# Mutating a nanobody against a YHS domain protein

The surface this nanobody covered, on a YHS domain protein from an Anaerolineales bacterium, was part helix and part loop. It mixed aromatic rings with charged side chains and a short run of valine and glycines.

The target sequence: MSQLNLANNLAVHGYDVVAYFDNTPKVGDPVLSVEHGGAVYYFANADNKQRFEANPAQFVPAYGGWCAYAMSEGKQFDIDPRSFKIVNGRLHLFYDGVGGRTIDFWNESEVDRIKKAEAVWQNN

The starting nanobody: QVQLVESGGGLVQAGASLRLSCAASGSTANTIYLSAGWYRQAPGKQRELVAAIRIGTGKTNYADSVKGRFTISRDRAKNMVYLQMNSLKPEDTAVYYCNFLYLDGGGIPNSWGQGTQVTVSS

Predicted starting complex, target first:
Amino acid sequence: MSQLNLANNLAVHGYDVVAYFDNTPKVGDPVLSVEHGGAVYYFANADNKQRFEANPAQFVPAYGGWCAYAMSEGKQFDIDPRSFKIVNGRLHLFYDGVGGRTIDFWNESEVDRIKKAEAVWQNN
Amino acid sequence: QVQLVESGGGLVQAGASLRLSCAASGSTANTIYLSAGWYRQAPGKQRELVAAIRIGTGKTNYADSVKGRFTISRDRAKNMVYLQMNSLKPEDTAVYYCNFLYLDGGGIPNSWGQGTQVTVSS
């Protein structure tokens, strides 16, 4: 089973994975949480929590919540929860820190990067 | 920490060519190189960018003073970057340094290698 990007079982640094689909990253509330697939998810409001509970597979991040660019390079890097893109209906997250923004390098060759990241993730 | 070793400099006449090499070593299983560049510094002047390359795509950019004369390239498998310098001029005289922009969970390197001296006599 592929390793998820968790900090003390918490996914996505506690950001609400549903909120990304409204194009606004939001910090989740610990009292509004769901355990799913070995990970804990926080939600900014009860409606988002309910939406997640109804269909978790729609909202869980691609590649276990690891940086999508790094995944395309065969690496597991943590992410900045404000650096994201919805790709093929799935939440993709990216490193944004010292050295740069990997989302920019992803965008330069996205079709190729998707192919590589999918191949790496499926072989984990 | 990634370590950088520049080589290929020397004393040449104006109009000559040189090829510089830069080796990056000390990478880990988590190292991702994003871009690399060649910089130069003449005595009493600030270090200036000469050429840069995106490691993943191979896209390049050059300082105006070297366009058409210098070509940057890379070898991803060997973590090498090169600078082919043609039609050298006395004003190209400088110590040449390389640097890589990379990720490995640490900060941007704040050190430079020793560089390689290029001296172009008239």
């Amino acid at each position: 089973m592929s390793q998820l990007n968790l900090a003390n079982n918490l996914a996505v640094h506690g950001y609400d994975v549903v909120a990304y689909f409204d194009n606004t990253p939001k910090v989740g509330d610990p009292v509004l949480s769901v355990e799913h697939g070995g990970a804990v998810y926080y939600f900014a409001n009860a409606d988002n929590k309910q939406r997640f509970e109804a269909n978790p597979a729609q909202f869980v991040p691609a590649y276990g919540g690891w940086c999508a660019y790094a995944m395309s390079e065969g690496k597991q890097f943590d992410i900045d929860p404000r650096s994201f893109k919805i790709v093929n209906g799935r939440l993709h997250l990216f490193y944004d820190g010292v050295g740069g923004r990997t989302i920019d390098f992803w965008n330069e060759s996205e079709v190729d990067r998707i192919k590589k990241a999918e191949a790496v993730w499926q072989n984990n | 920490q990634v370590q950088l070793v520049e080589s290929g400099g020397g004393l040449v006449q104006a109009g000559a060519s040189l090829r510089l090499s830069c080796a990056a070593s000390g990478s880990t299983a988590n190292t991702i190189y994003l871009s690399a560049g060649w910089y130069r510094q003449a005595p009493g002047k600030q270090r200036e960018l000469v050429a840069a390359i995106r490691i993943g795509t191979g896209k390049t950019n050059y300082a105006d003073s070297v366009k058409g004369r210098f070509t940057i390239s890379r070898d991803r498998a060997k973590n090498m970057v090169y600078l082919q310098m043609n039609s050298l001029k006395p004003e190209d005289t400088a110590v040449y340094y390389c640097n890589f922009l990379y990720l490995d969970g640490g900060g941007i390197p704040n050190s430079w290698g020793q560089g390689t001296q290029v001296t172009v006599s008239s």

The structures and binding effects described here were inferred by computation, not observed in experiments. Residues were numbered sequentially along each chain, without an antibody numbering scheme. A script chose the mutations, all in the binding loops CDR1, CDR2 and CDR3. Each mutant was built from, and compared with, the best design so far, the current lead. The starting nanobody could not be placed on the target with confidence.

1. The first mutant combined N30S in CDR1 with L101K in CDR3, and its predicted affinity was higher. A pose emerged in which the binder's S30 grazed target K75 and F77, while its K101 brushed target G99. Such light contacts hardly explained the gain, and neither mutation could take sole credit. This mutant became the current lead.

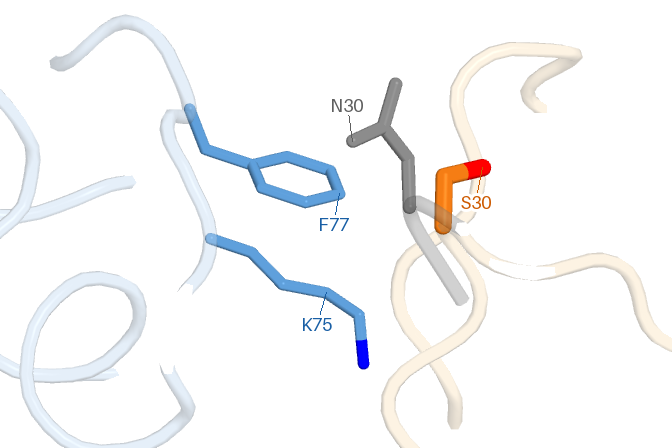
N30S beside target K75 and F77, with the old side chain gray, the new one orange and target residues blue. Each close-up shows one of several predicted models, with close polar atoms joined by dashes; a bond that most other predictions lack is treated as absent in the text.

2. With R54Q in CDR2 and D104Y in CDR3, predicted affinity was far lower. The binder's R54 had rested against target F105 and formed a salt bridge with target E108, whereas its D104 had only skimmed target F77. No reliable pose remained. Neutral glutamine could not keep that bridge, a plausible cause, although the bulky tyrosine may have contributed.

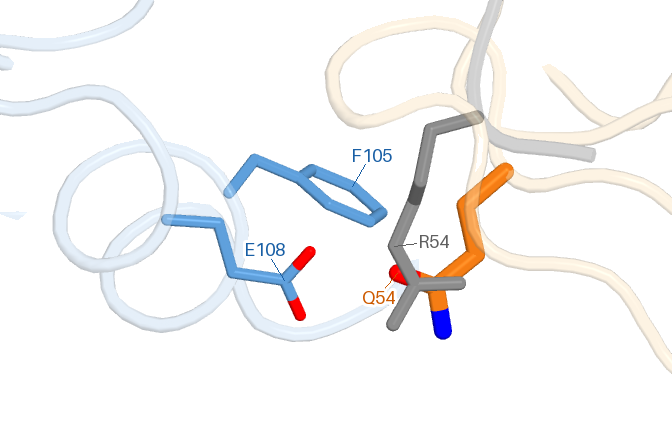
R54Q with target F105 and E108.

3. I32A, in CDR1, was expected to give a much weaker binder. The isoleucine had nestled among target A70, E73, K75 and F77, and with alanine the placement became uncertain. Even glutamate and lysine have hydrocarbon stems that a nonpolar neighbour can lean on, and a lone methyl group was probably too small to fill this space.

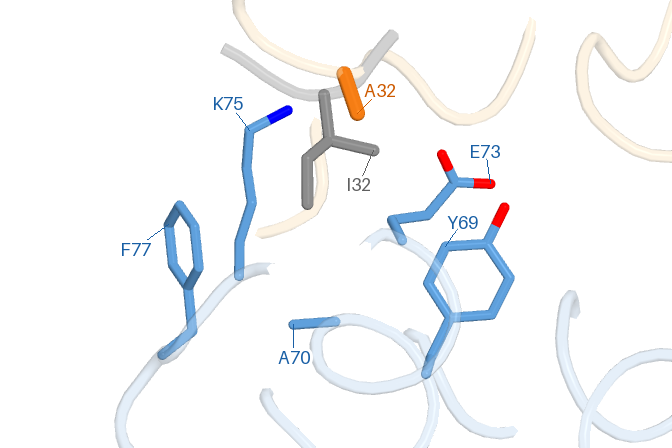
I32A, laid onto the earlier design's pose, among target Y69, A70, E73, K75 and F77.

4. Next came S35I in CDR1 and G105R in CDR3, for which predicted affinity was much lower. The binder's S35 had lain against target F105, and its G105 had just reached target F77. The mutant had no dependable pose. Both replacements added bulk, so crowding at either site was a possible cause.

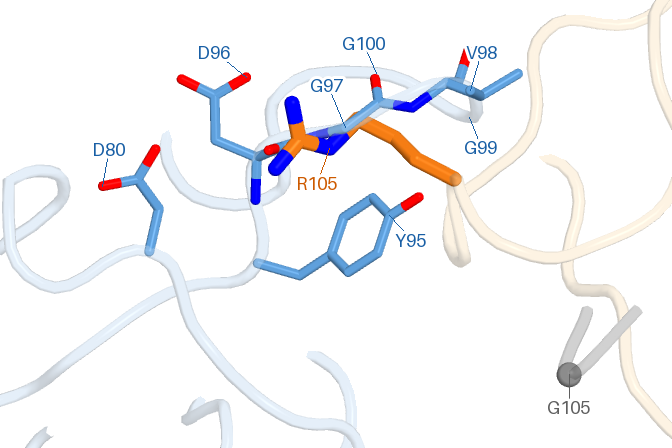
G105R, superimposed on the earlier design's pose, with target D80 and Y95 through G100.

5. The CDR1 mutation L34S left predicted affinity far lower. Leucine had sat against two aromatic target residues, Y69 and F105, and the serine mutant could not be placed reliably. A short, polar side chain was presumably a poor cover for those rings.

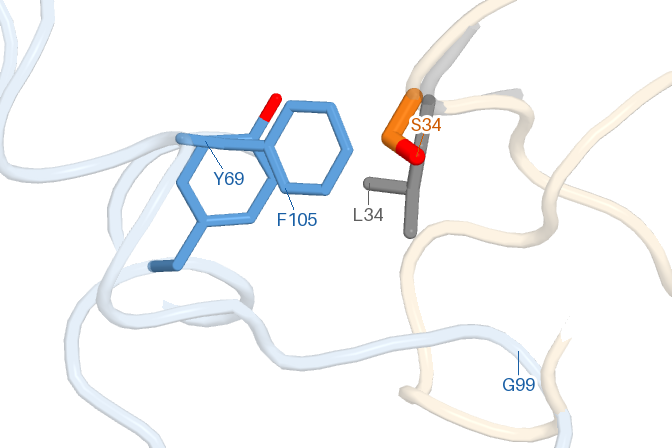
L34S, laid onto the earlier design's pose, with target Y69, G99 and F105.

6. A mutant carrying R54N in CDR2 and D104K in CDR3 was expected to be a weaker binder, and its pose was uncertain. Asparagine lacked the reach and charge with which arginine had engaged target F105 and E108, while lysine reversed a charge near target F77. Suspicion again fell on losing the binder's R54, but the second mutation prevented a clean attribution.

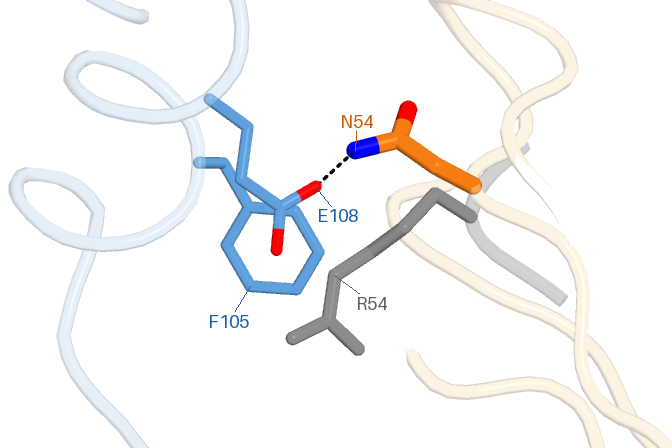
R54N with target F105 and E108.

7. When T57I in CDR2 was paired with L103F in CDR3, predicted affinity was much lower. The binder's T57 had lightly met target E108 and S109, while its L103 had fitted against target F77, Y95 and G99. No convincing pose survived. A rigid ring may not have fitted where leucine did, though T57I could have shared the blame.

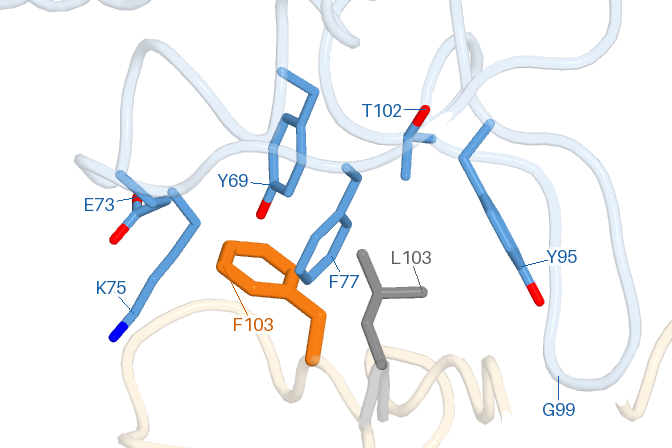
L103F among target residues including F77, Y95 and G99.

8. L34V, in CDR1, left predicted affinity about the same. Valine kept leucine's contact with target F105 but lost target Y69, and the binder's K101 settled against target G99. Set beside the serine result, this suggested that nonpolar character mattered more here than exact shape. The current lead kept its leucine.

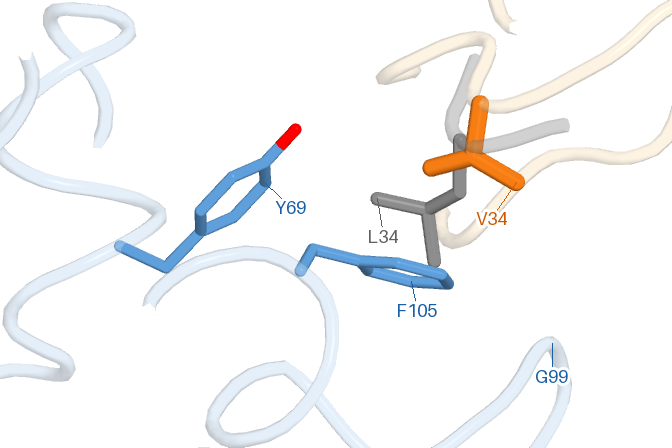
L34V with target Y69, G99 and F105.

9. P109A, in CDR3, was expected to give a much stronger binder. Proline had only brushed target V98, and alanine made no lasting contact. Next door, however, the binder's I108 gained packing against target Y95 and G99 and a backbone-to-backbone hydrogen bond with target V98, while its L103 let go of G99. Proline restricts the backbone, so removing it perhaps freed CDR3 to lie along the target's loop. This mutant became the current lead.

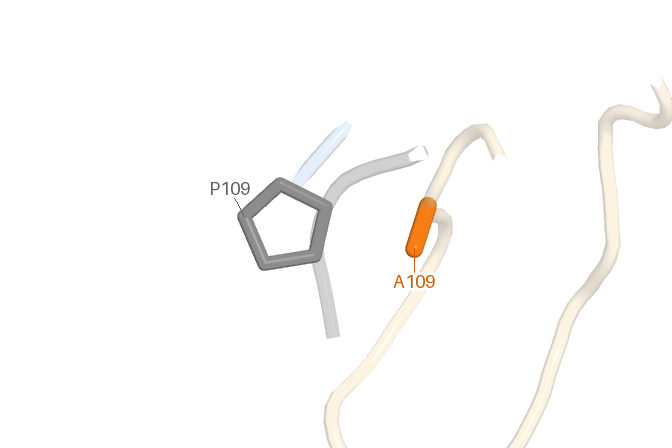
P109A, with the old binder laid onto the new pose and no target residue near enough to draw.

10. For G56D, in CDR2, predicted affinity was far lower. Glycine had been in faint contact with target E73, K116 and R113. Aspartate hydrogen-bonded to target Y69 and lay against R113 in a salt bridge, but the binder's K59 lost a hydrogen bond to the backbone of target E108. That loss, repulsion from E73 or reduced backbone freedom may have outweighed the attractive new contacts.

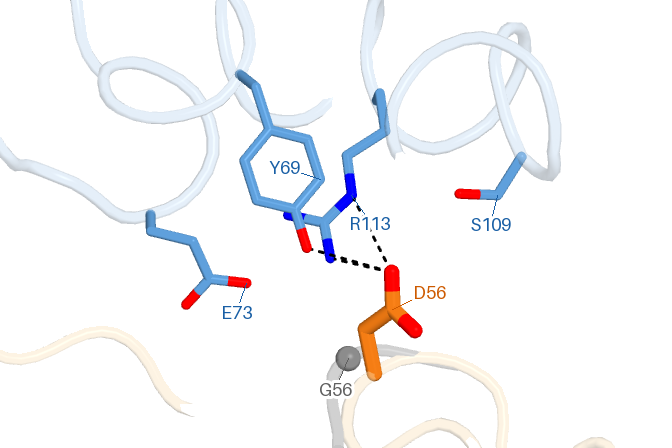
G56D with target Y69, E73, S109 and R113.

11. Together, Y33L in CDR1 and D104G in CDR3 gave higher predicted affinity. Binder position 33 had no persistent target contact before or after, and position 104 still only grazed target F77. Elsewhere, the binder's R54 gained packing against target E108, while its A29 and K59 lost hydrogen bonds to target K75 and E108, respectively. The contacts did not account for the improvement. Both mutations passed into the current lead.

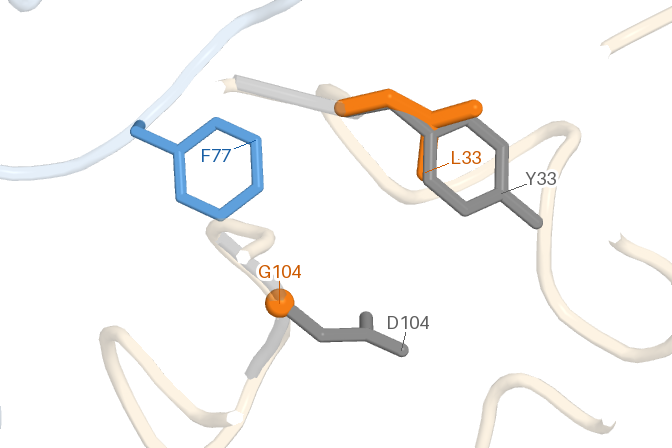
D104G and Y33L, shown with target F77.

12. The CDR3 mutant G107F was expected to be a far weaker binder. Glycine had skimmed target Y95 and V98, and phenylalanine skimmed only Y95. The binder's neighbouring I108 traded its backbone hydrogen bond with V98 for one to Y95. The ring apparently added little packing while disturbing the pairing of the two loops.

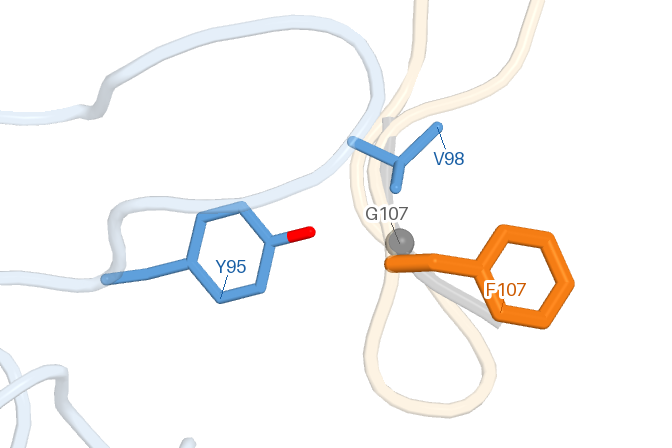
G107F with target Y95 and V98.

13. With L103A, also in CDR3, predicted affinity was much lower. Alanine still lay against target F77 and Y95, and the backbone of the binder's A29 regained its hydrogen bond to target K75, so the contact partners alone did not explain the drop. Most likely the smaller side chain buried less of the two rings.

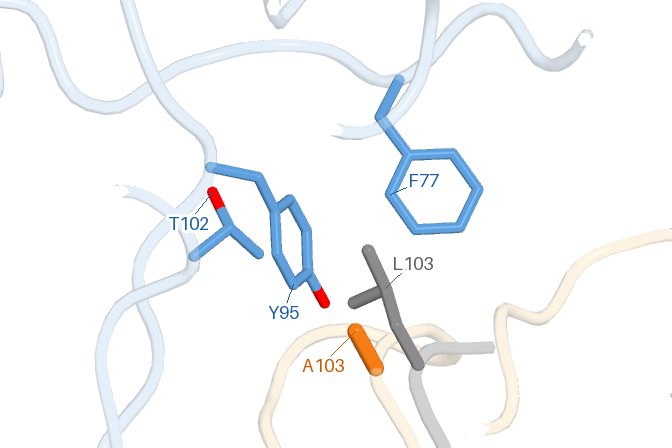
L103A with target F77, Y95 and T102.

14. Combining R54L in CDR2 with L103F in CDR3 was expected to make a much weaker binder, and no trustworthy pose was found. Leucine could not reproduce the salt bridge to target E108, and phenylalanine changed the shape presented to target F77 and Y95. Either could have been responsible.

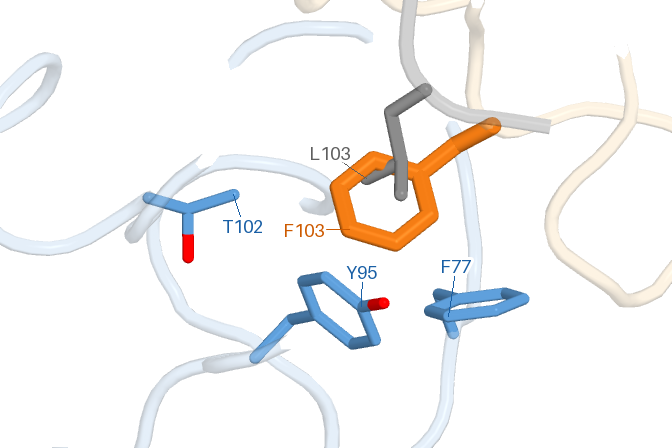
L103F with target F77, Y95 and T102.

15. L34E in CDR1 arrived with G106R in CDR3, and predicted affinity was far lower. The binder's L34 had covered target Y69 and F105, and its G106 had brushed target V98. The mutant's placement was unresolved. Burying a carboxylate against aromatic rings was probably costly, and arginine may also have distorted the glycine-rich CDR3.

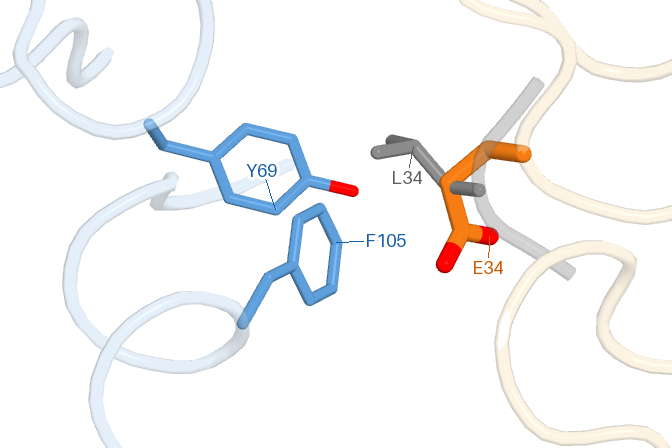
L34E with target Y69 and F105.

16. The CDR3 pair G104D and I108R gave much lower predicted affinity and no secure pose. The first restored the aspartate near target F77. The second removed an isoleucine that had stretched across target Y95, G99, G100 and R101, its backbone bonded to target V98. Arginine plausibly spoiled that fit and brought like charge toward R101, though its effect was not isolated.

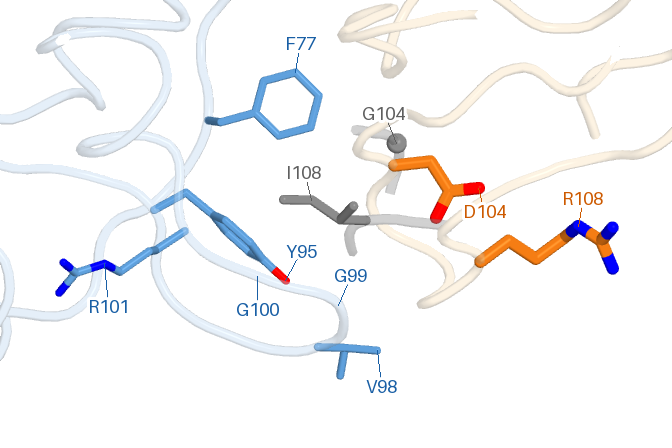
I108R and G104D, laid onto the earlier design's pose, with target F77, Y95 and V98 through R101.

17. A mutant with L34A in CDR1 and L103S in CDR3 was expected to be a far weaker binder, and it could not be positioned with confidence. The binder's L34 had met target Y69 and F105, and its L103 had met target F77 and Y95. Shortening both presumably stripped nonpolar cover from both aromatic patches.

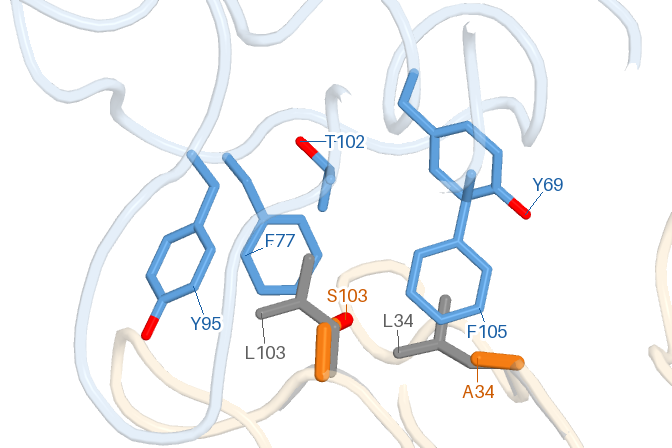
L103S and L34A, superimposed on the earlier design's pose, with target Y69, F77, Y95, T102 and F105.

The best design overall was mutant 11, carrying N30S, Y33L, L101K, D104G and P109A. Its predicted affinity was far higher than that of the starting nanobody, and its interface was modelled with confidence.

The final sequence: QVQLVESGGGLVQAGASLRLSCAASGSTASTILLSAGWYRQAPGKQRELVAAIRIGTGKTNYADSVKGRFTISRDRAKNMVYLQMNSLKPEDTAVYYCNFKYLGGGGIANSWGQGTQVTVSS

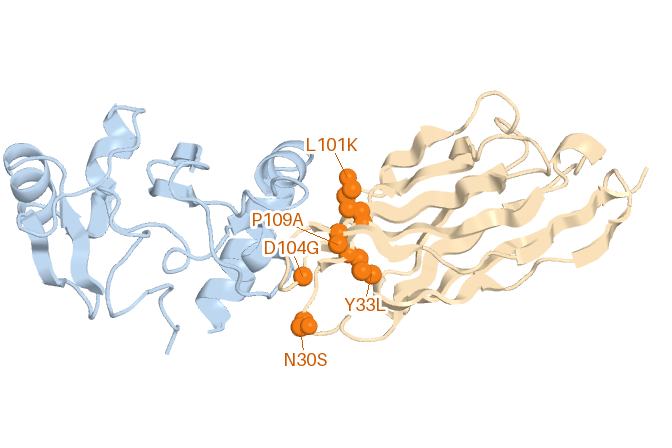
The whole final complex, with the target pale blue, the binder pale orange and side chains that differ from the start as orange spheres.

So what did this target want from a binder? The predictions favored aliphatic side chains on its aromatic surface: binder I32 beside target A70 and F77, L34 or valine against target F105, L103 against target F77 and Y95, and I108 along the target loop from Y95 to R101. They favored alanine over proline at binder position 109, apparently because it let I108 pair with the backbone of target V98. Two binder arginines supplied salt bridges, R54 to target E108 and the framework residue R76 to target E73. R54 was never mutated alone, however, and R76, which also sat near the like charge of target K116, was never mutated at all.

The predictions disfavored alanine at binder positions 32 and 103, serine at 34, aspartate at 56 and phenylalanine at 107. Paired mutations also cautioned, less directly, against removing the charge at 54, adding charge at 34 or 108, or placing a ring at 103. Overall, they favored keeping the nonpolar fit and the backbone pairing over adding bulk or charge at lightly touching positions.